The starting design is a 71-residue minibinder that lays two helices and an N-terminal loop against a nucleotidyltransferase domain-containing protein from Paenibacillus.

Target sequence: MSIEESIIRQLSSHTYFNCEKLFIRGSYAFNLQNQYSDFDILVVSDDFIDLDIVTRKRILLKSLGENVEIKVDAICLSQKEYSYIFKISTDDSLNELKEVSL

Starting design: NNNGYFSAEETRRSTYRFLAPFIREAVRQAREAAKRGEAARLIKEHKEFILGRERDHPQLEKYLDQLEALQ

The two are predicted to dock like this:
């Protein structure tokens, strides 16, 4: 099972938060990864509302569990925050995001 | 990652690095709109977003100051 498939499986369980959107970023989004590359993601959930970003990351890591053996770098946003970023960024900056079907 | 590599500082830095270009673009758009006398609603929207993030990223305070100066 690929690292992408493993992360999708863990987040689709919705055990610790409802993962509403998932995007891959960085080297894995462009197939430029090597054995040392971080797995970069953007995660959207309204369970993050009113939580600071460190708390959001702790919840995400708890959902991934101990069996994810790669460093995960996550940007965790609410739906409103994601929509705001998307509205500002009408161009190429969001082309770096590879949306993953949940 | 969740296996002992968690860092609050890295989490804040990574999130700021992601958000900062969008905030800079928002300020740029507000400046252009202000030159045309069209900025009031846009400035309000951008200030509200930044105030929601400032507690995690105190570096964003300068962008609030820049938006306030346009009013």
């Amino acid at each position: 099972m690929s690292i992408e498939e493993s992360i999708i499986r863990q987040l689709s369980s919705h055990t610790y938060f409802n993962c509403e959107k998932l995007f891959i970023r960085g080297s894995y989004a462009f197939n430029l990864q090597n054995q040392y590359s971080d797995f970069d993601i953007l995660v959207v959930s309204d369970d993050f509302i009113d939580l600071d970003i460190v708390t959001r990351k702790r919840i995400l890591l708890k959902s991934l569990g101990e069996n994810v053996e790669i460093k995960v770098d996550a940007i965790c946003l609410s739906q409103k925050e994601y929509s705001y970023i998307f509205k500002i960024s009408t161009d190429d900056s969001l082309n770096e995001l590879k949306e993953v079907s949940l | 990652n969740n296996n002992g590599y968690f860092s609050a500082e890295e989490t804040r830095r990574s999130t700021y690095r992601f958000l900062a270009p969008f905030i800079r673009e928002a300020v740029r758009q507000a400046r252009e709109a202000a030159k045309r006398g069209e900025a009031a609603r846009l400035i309000k929207e951008h200030k509200e977003f930044i105030l929601g993030r400032e507690r995690d990223h105190p570096q964003l305070e300068k962008y609030l100051d820049q938006l306030e100066a346009l009013q």

Every structure and binding outcome here comes from computation rather than experiment.

The binder's loop sets Phe6 against a target helix. Its first helix runs from target Val54 to target Ile88, presenting Phe18, Leu19 and Phe22 to a largely nonpolar surface, while its second brings His46 and Phe49 against target Tyr84. Below, residues belong to the binder unless assigned to the target.

The Ser14His design is predicted to perform on par with the starting design. On the first helix, histidine keeps serine's hydrogen bond to target Asp73 and adds packing there, while the loop trades some contacts for others. Either polar side chain seems to serve, and serine stays.

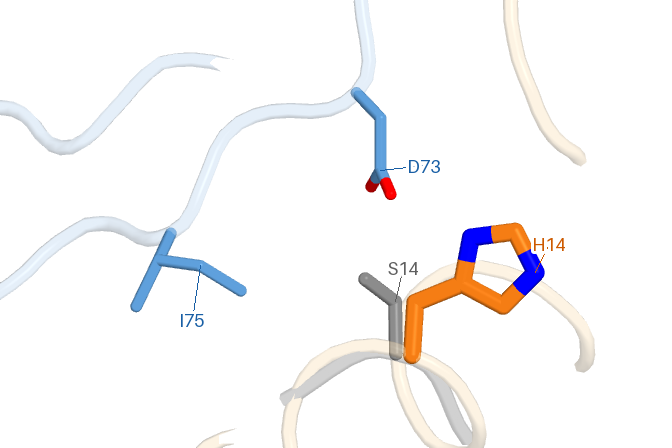
Ser14His beside target Asp73 and Ile75, with the old side chain gray, the new one orange and target residues blue. Throughout, dashed lines are the polar contacts of just the one model drawn; the text follows the consensus of the predictions, so the two can differ.

With Phe22His and Asp56Tyr, computed binding comes out far weaker. Histidine hydrogen-bonds to target Ser89 but loses target Leu94, and tyrosine, on the second helix, gives up aspartate's contact with target Ile53. Either loss of nonpolar packing could be responsible.

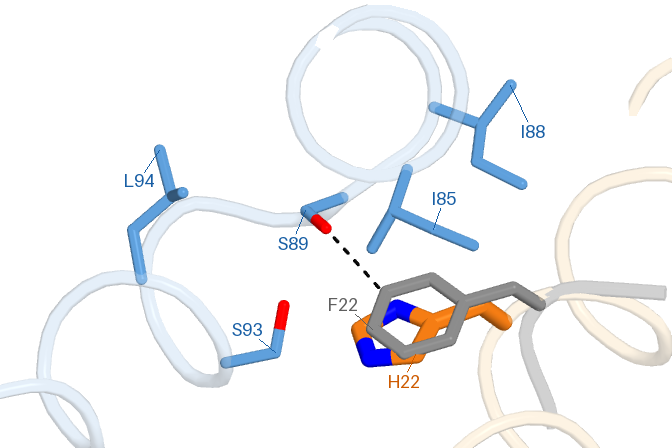
Phe22His among target Ile85, Ile88, Ser89 and Leu94.

If Thr15Gln and Arg55Tyr are introduced, the binder is expected to be a looser partner. Glutamine rests on target Ile53 as threonine does, while position 55 goes from grazing target Asp50 to lying against target Asp52. Arg12 leaves target Val54, but the contacts single out neither edit.

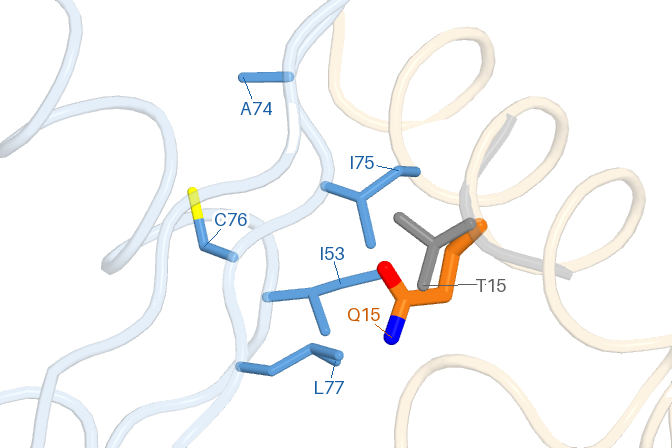
Thr15Gln near target Ile53 and Ile75.

Phe22Tyr leaves predicted binding level with the starting design. The ring still meets target Ile85, Ile88 and Ser89, exchanging target Leu94 for target Ser93. This partly polar patch apparently accommodates a hydroxyl without rewarding it, and phenylalanine is kept.

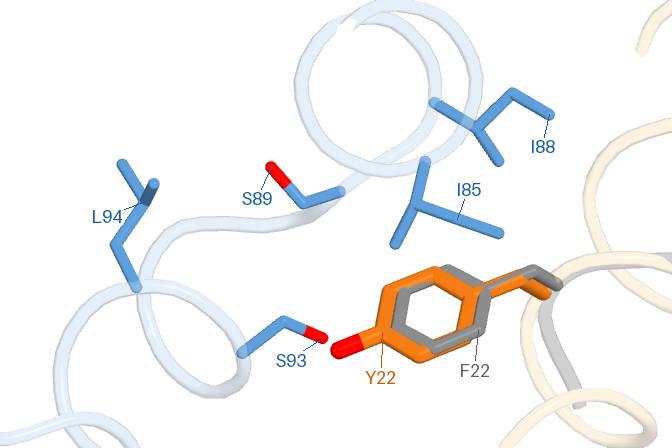
Phe22Tyr with target Ile85, Ile88, Ser93 and Leu94.

The modelled grip of the Phe6Asp design loosens. Phenylalanine spreads across target Val54, Lys57, Arg58 and Leu61, whereas aspartate offers only a salt bridge to target Lys57. Lysine and arginine have long hydrocarbon stems, so this patch probably rewards broad packing more than charge pairing.

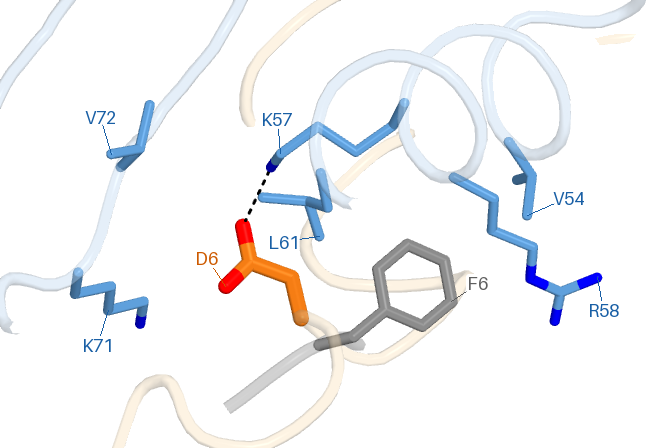
Phe6Asp facing target Val54, Lys57, Arg58 and Leu61.

With Phe18Tyr and Ala26Phe in place, predicted binding is weaker. Tyrosine retains target Arg25, Leu42 and Ile75 but loses target Ile85, while the new ring farther along the first helix settles on target Ile88. The hydroxyl may suit its nonpolar neighbours poorly, although the bulk at position 26 could also matter.

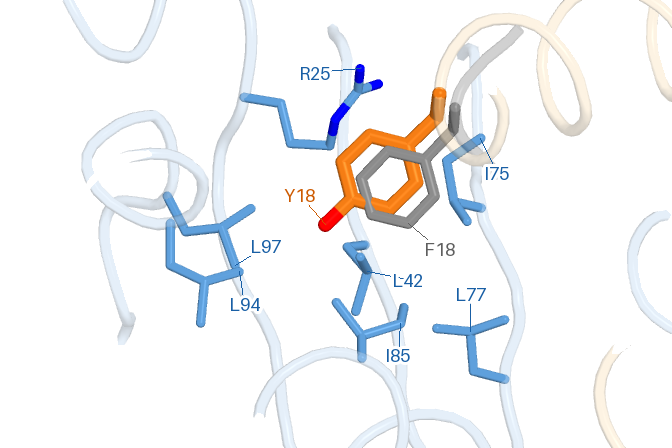
Phe18Tyr among target Arg25, Leu42, Ile75 and Ile85.

The design with Ala8Leu and Phe49Tyr is predicted to perform far worse. Leucine keeps alanine's contact with target Val54, but the ring at position 49 moves from target Glu81 to target Lys80. The binder shifts and Arg53 loses its salt bridge to target Glu81, a plausible cost that cannot be assigned to one edit.

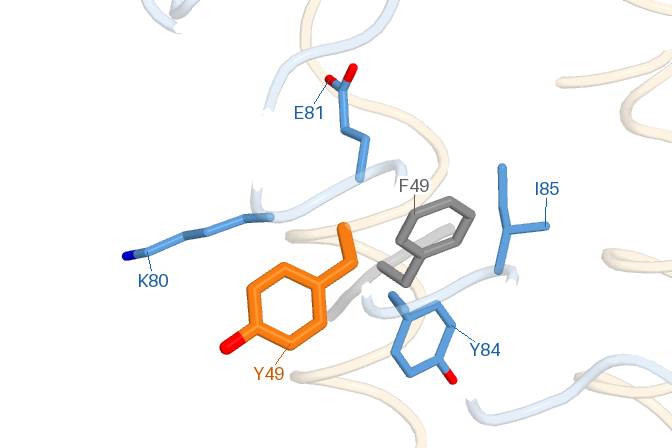
Phe49Tyr beside target Lys80, Glu81 and Tyr84.

With Glu45Phe, computed binding comes out weaker. This second-helix position trades a salt bridge with target Lys87 for packing on target Tyr84. Both Phe49 and Arg53 lose target Glu81, suggesting that the rigid ring disturbs contacts farther along the helix.

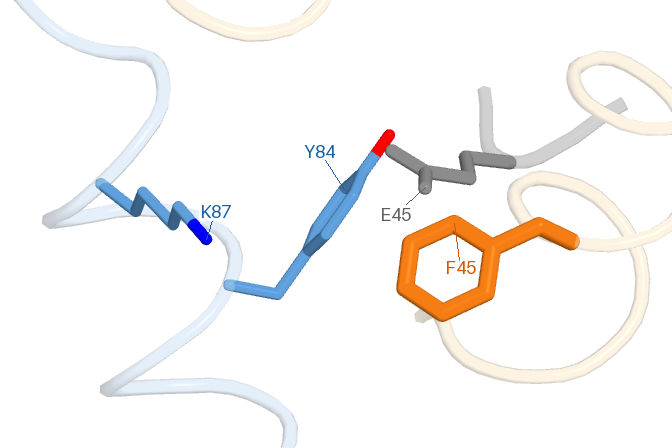
Glu45Phe next to target Tyr84 and Lys87.

Arg55Tyr alone is expected to make the binder a looser partner. Arginine only brushes target Asp50, whereas tyrosine reaches target Ile53 and seems to displace Asp56 from target Asp52 and Ile53. This edit may therefore account for the earlier result alongside Thr15Gln.

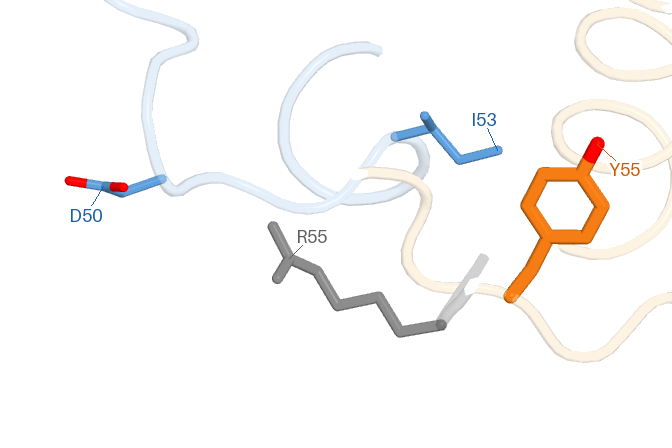
Arg55Tyr with target Asp50 and Ile53.

Asn2Met with Arg12Leu leaves predicted affinity about unchanged, and neither is kept. In the loop, methionine gives up asparagine's packing and backbone hydrogen bond at target Leu61, which thus appear dispensable. On the first helix, leucine covers target Ile53 and Val54 much as arginine does.

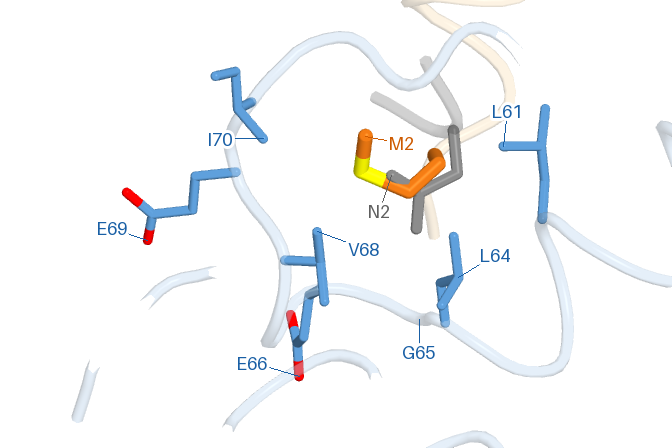
Asn2Met near target Leu61, Glu69 and Ile70.

The modelled grip of the design with Leu19Lys and Arg55Ile loosens sharply. It cannot be placed reliably on the target, so its contacts are unknown. Leu19 originally lies against target Ile85, where burying a charge would probably be costly, though the change at the peripheral position 55 may contribute.

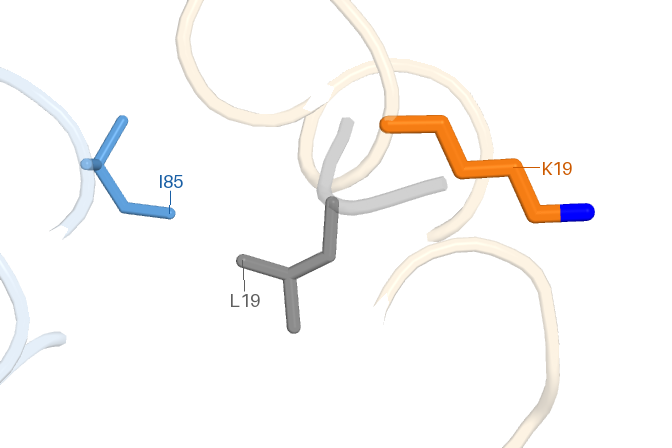
Leu19Lys beside target Ile85, with the variant laid onto the earlier design's pose.

With Thr15Ala and Glu45Met in place, predicted binding is stronger than for the starting design. Alanine only skims target Ile53, where threonine packs, and methionine replaces the salt bridge to target Lys87 with glancing contacts at target Tyr84 and Lys87. These lighter contacts do not explain the gain, though having fewer polar groups to strip of water might. Both edits are carried forward in the best design so far.

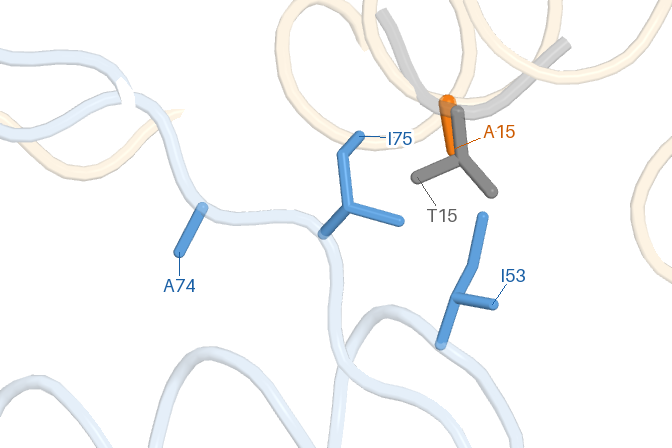
Thr15Ala near target Ile53, Ala74 and Ile75.

The Arg53Glu design is predicted to perform far worse than the best design so far. Arginine, on the second helix, forms a salt bridge with target Glu81 despite lying near target Arg56. Glutamate puts two negative charges together instead, presumably turning attraction into repulsion.

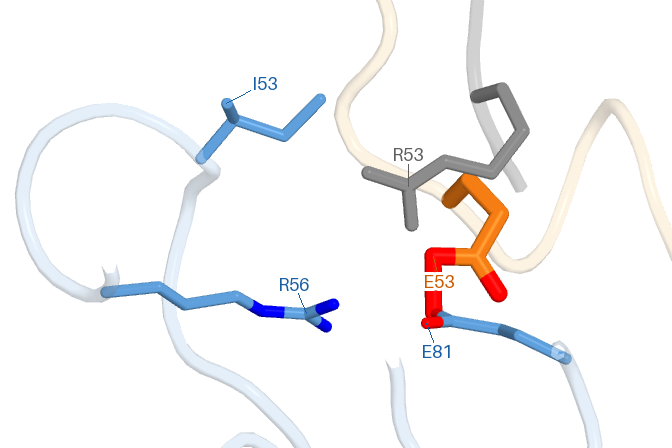
Arg53Glu with target Arg56 and Glu81.

With Glu25Lys and Leu42Pro, computed binding comes out far weaker. Lysine keeps the first helix's contact with target Ile88 and adds a hydrogen bond to its backbone. Position 42 has no lasting target contact before or after, yet the binder shifts and His46 loses target Tyr84. Proline, lacking a backbone amide hydrogen, may distort the second helix.

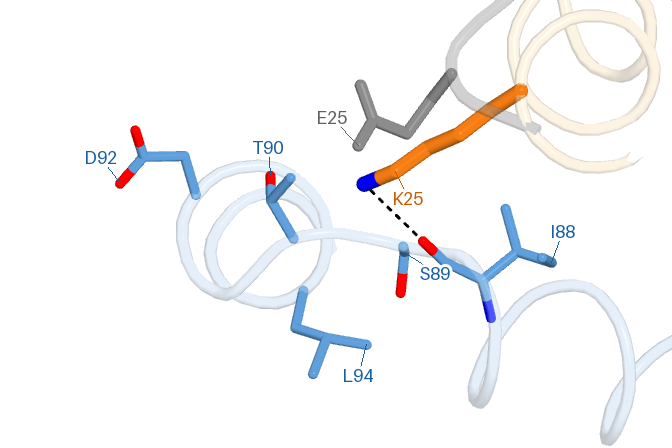
Glu25Lys near target Ile88, Ser89 and Thr90.

If His46Ser is introduced, the binder is expected to be a much tighter partner. Serine preserves both the hydrogen bond and the packing with target Tyr84. Ile23 and Met45 now close against that ring too, and Met45 also rests on target Lys87. The smaller side chain probably lets its neighbours approach, and the edit joins the best design so far.

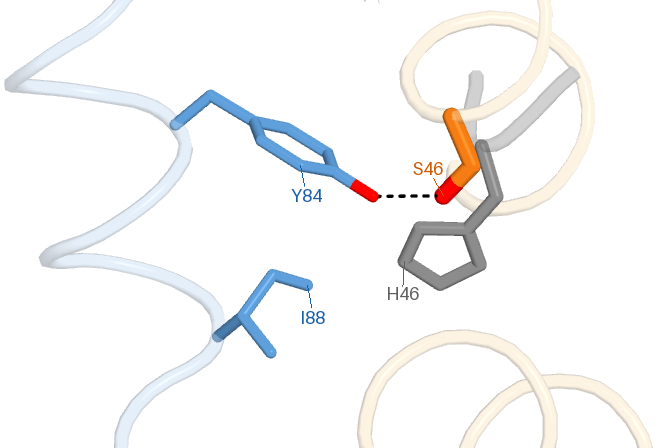
His46Ser beside target Tyr84 and Ile88.

Asn2Phe with Ala8Ile leaves predicted binding on par with the best design so far. Phenylalanine trades a hydrogen bond to the backbone of target Gly65 for added packing on target Ile70, Lys71 and Val72. Isoleucine, like alanine, meets target Val54, which Arg12 now leaves. The exchanges seem to cancel, and neither edit is kept.

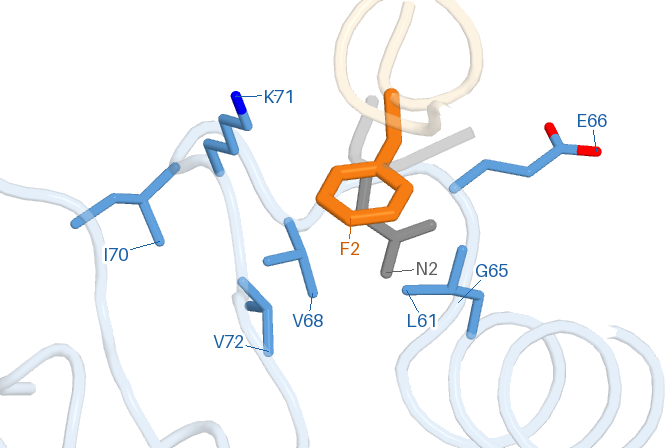
Asn2Phe among target Leu61, Gly65, Ile70, Lys71 and Val72.

The modelled grip of the Asp56Arg design loosens greatly. Aspartate sits near the like charge of target Asp52, but it packs against that residue and target Ile53 and hydrogen-bonds to the latter's backbone. Arginine finds no stable contact, suggesting that close fit outweighs charge here.

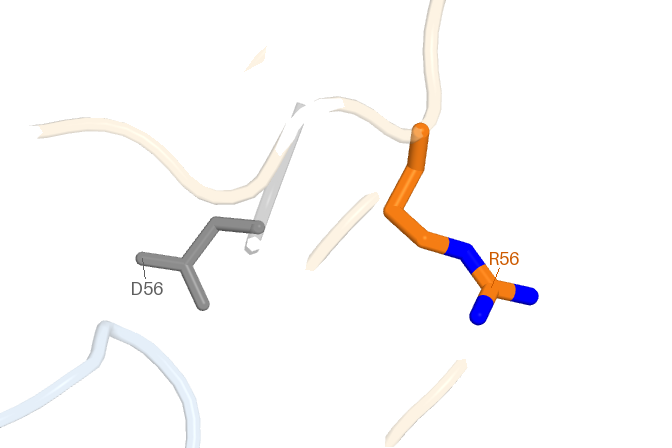
Asp56Arg, with the old binder laid onto the new pose and no target residue near enough to draw.

With Glu10Phe and Phe49Thr in place, predicted binding is far weaker. No dependable arrangement of the complex emerges. The edits remove the first-helix charge that pairs with target Lys71 and the ring that covers target Glu81, Tyr84 and Ile85, and either loss could be decisive.

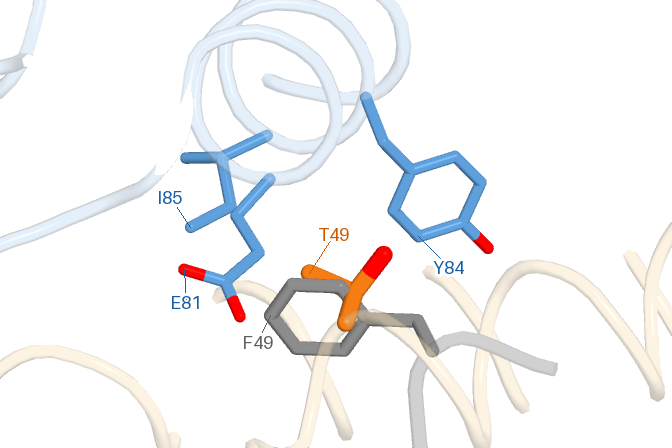
Phe49Thr with target Glu81, Tyr84 and Ile85.

The Phe49His design is predicted to perform far worse than the best design so far. Histidine keeps target Tyr84 but leaves target Glu81 and Ile85 for target Lys80, and Ile23 slips off target Tyr84. Tyrosine drifts similarly, which suggests that this site prefers a wholly nonpolar ring.

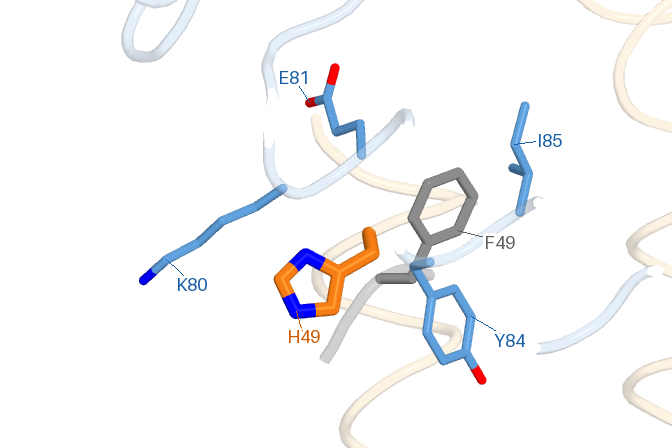
Phe49His beside target Lys80, Glu81, Tyr84 and Ile85.

The best design overall carries Thr15Ala, Glu45Met and His46Ser, and is predicted to bind far better than the starting design.

Final design: NNNGYFSAEETRRSAYRFLAPFIREAVRQAREAAKRGEAARLIKMSKEFILGRERDHPQLEKYLDQLEALQ

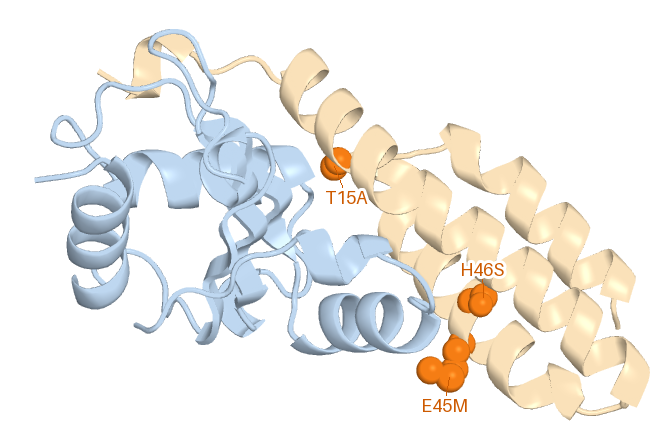
The final complex, with the target pale blue, the binder pale orange and the side chains from Thr15Ala, Glu45Met and His46Ser as orange spheres.

The predictions favor a binder that fits closely around target Tyr84, with a small hydrogen-bonding side chain at position 46 and phenylalanine at 49. Methionine at 45 and alanine at 15 are favored as a pair. Nonpolar packing appears to carry much of the remaining interface, through Phe6, phenylalanine or tyrosine at 22 and, judging only from paired edits, Phe18 and Leu19. Among charged residues, the predictions favor Arg53 opposite target Glu81 and the short Asp56 against target Ile53, while Glu10 keeps its pairing with target Lys71. Positions 2, 8, 12 and 14 tolerate some variation. The changes to avoid are charge reversal at 53 or 56, aspartate at 6, a polar ring at 49, an aromatic ring at 45 or 55 and, probably, proline within the second helix.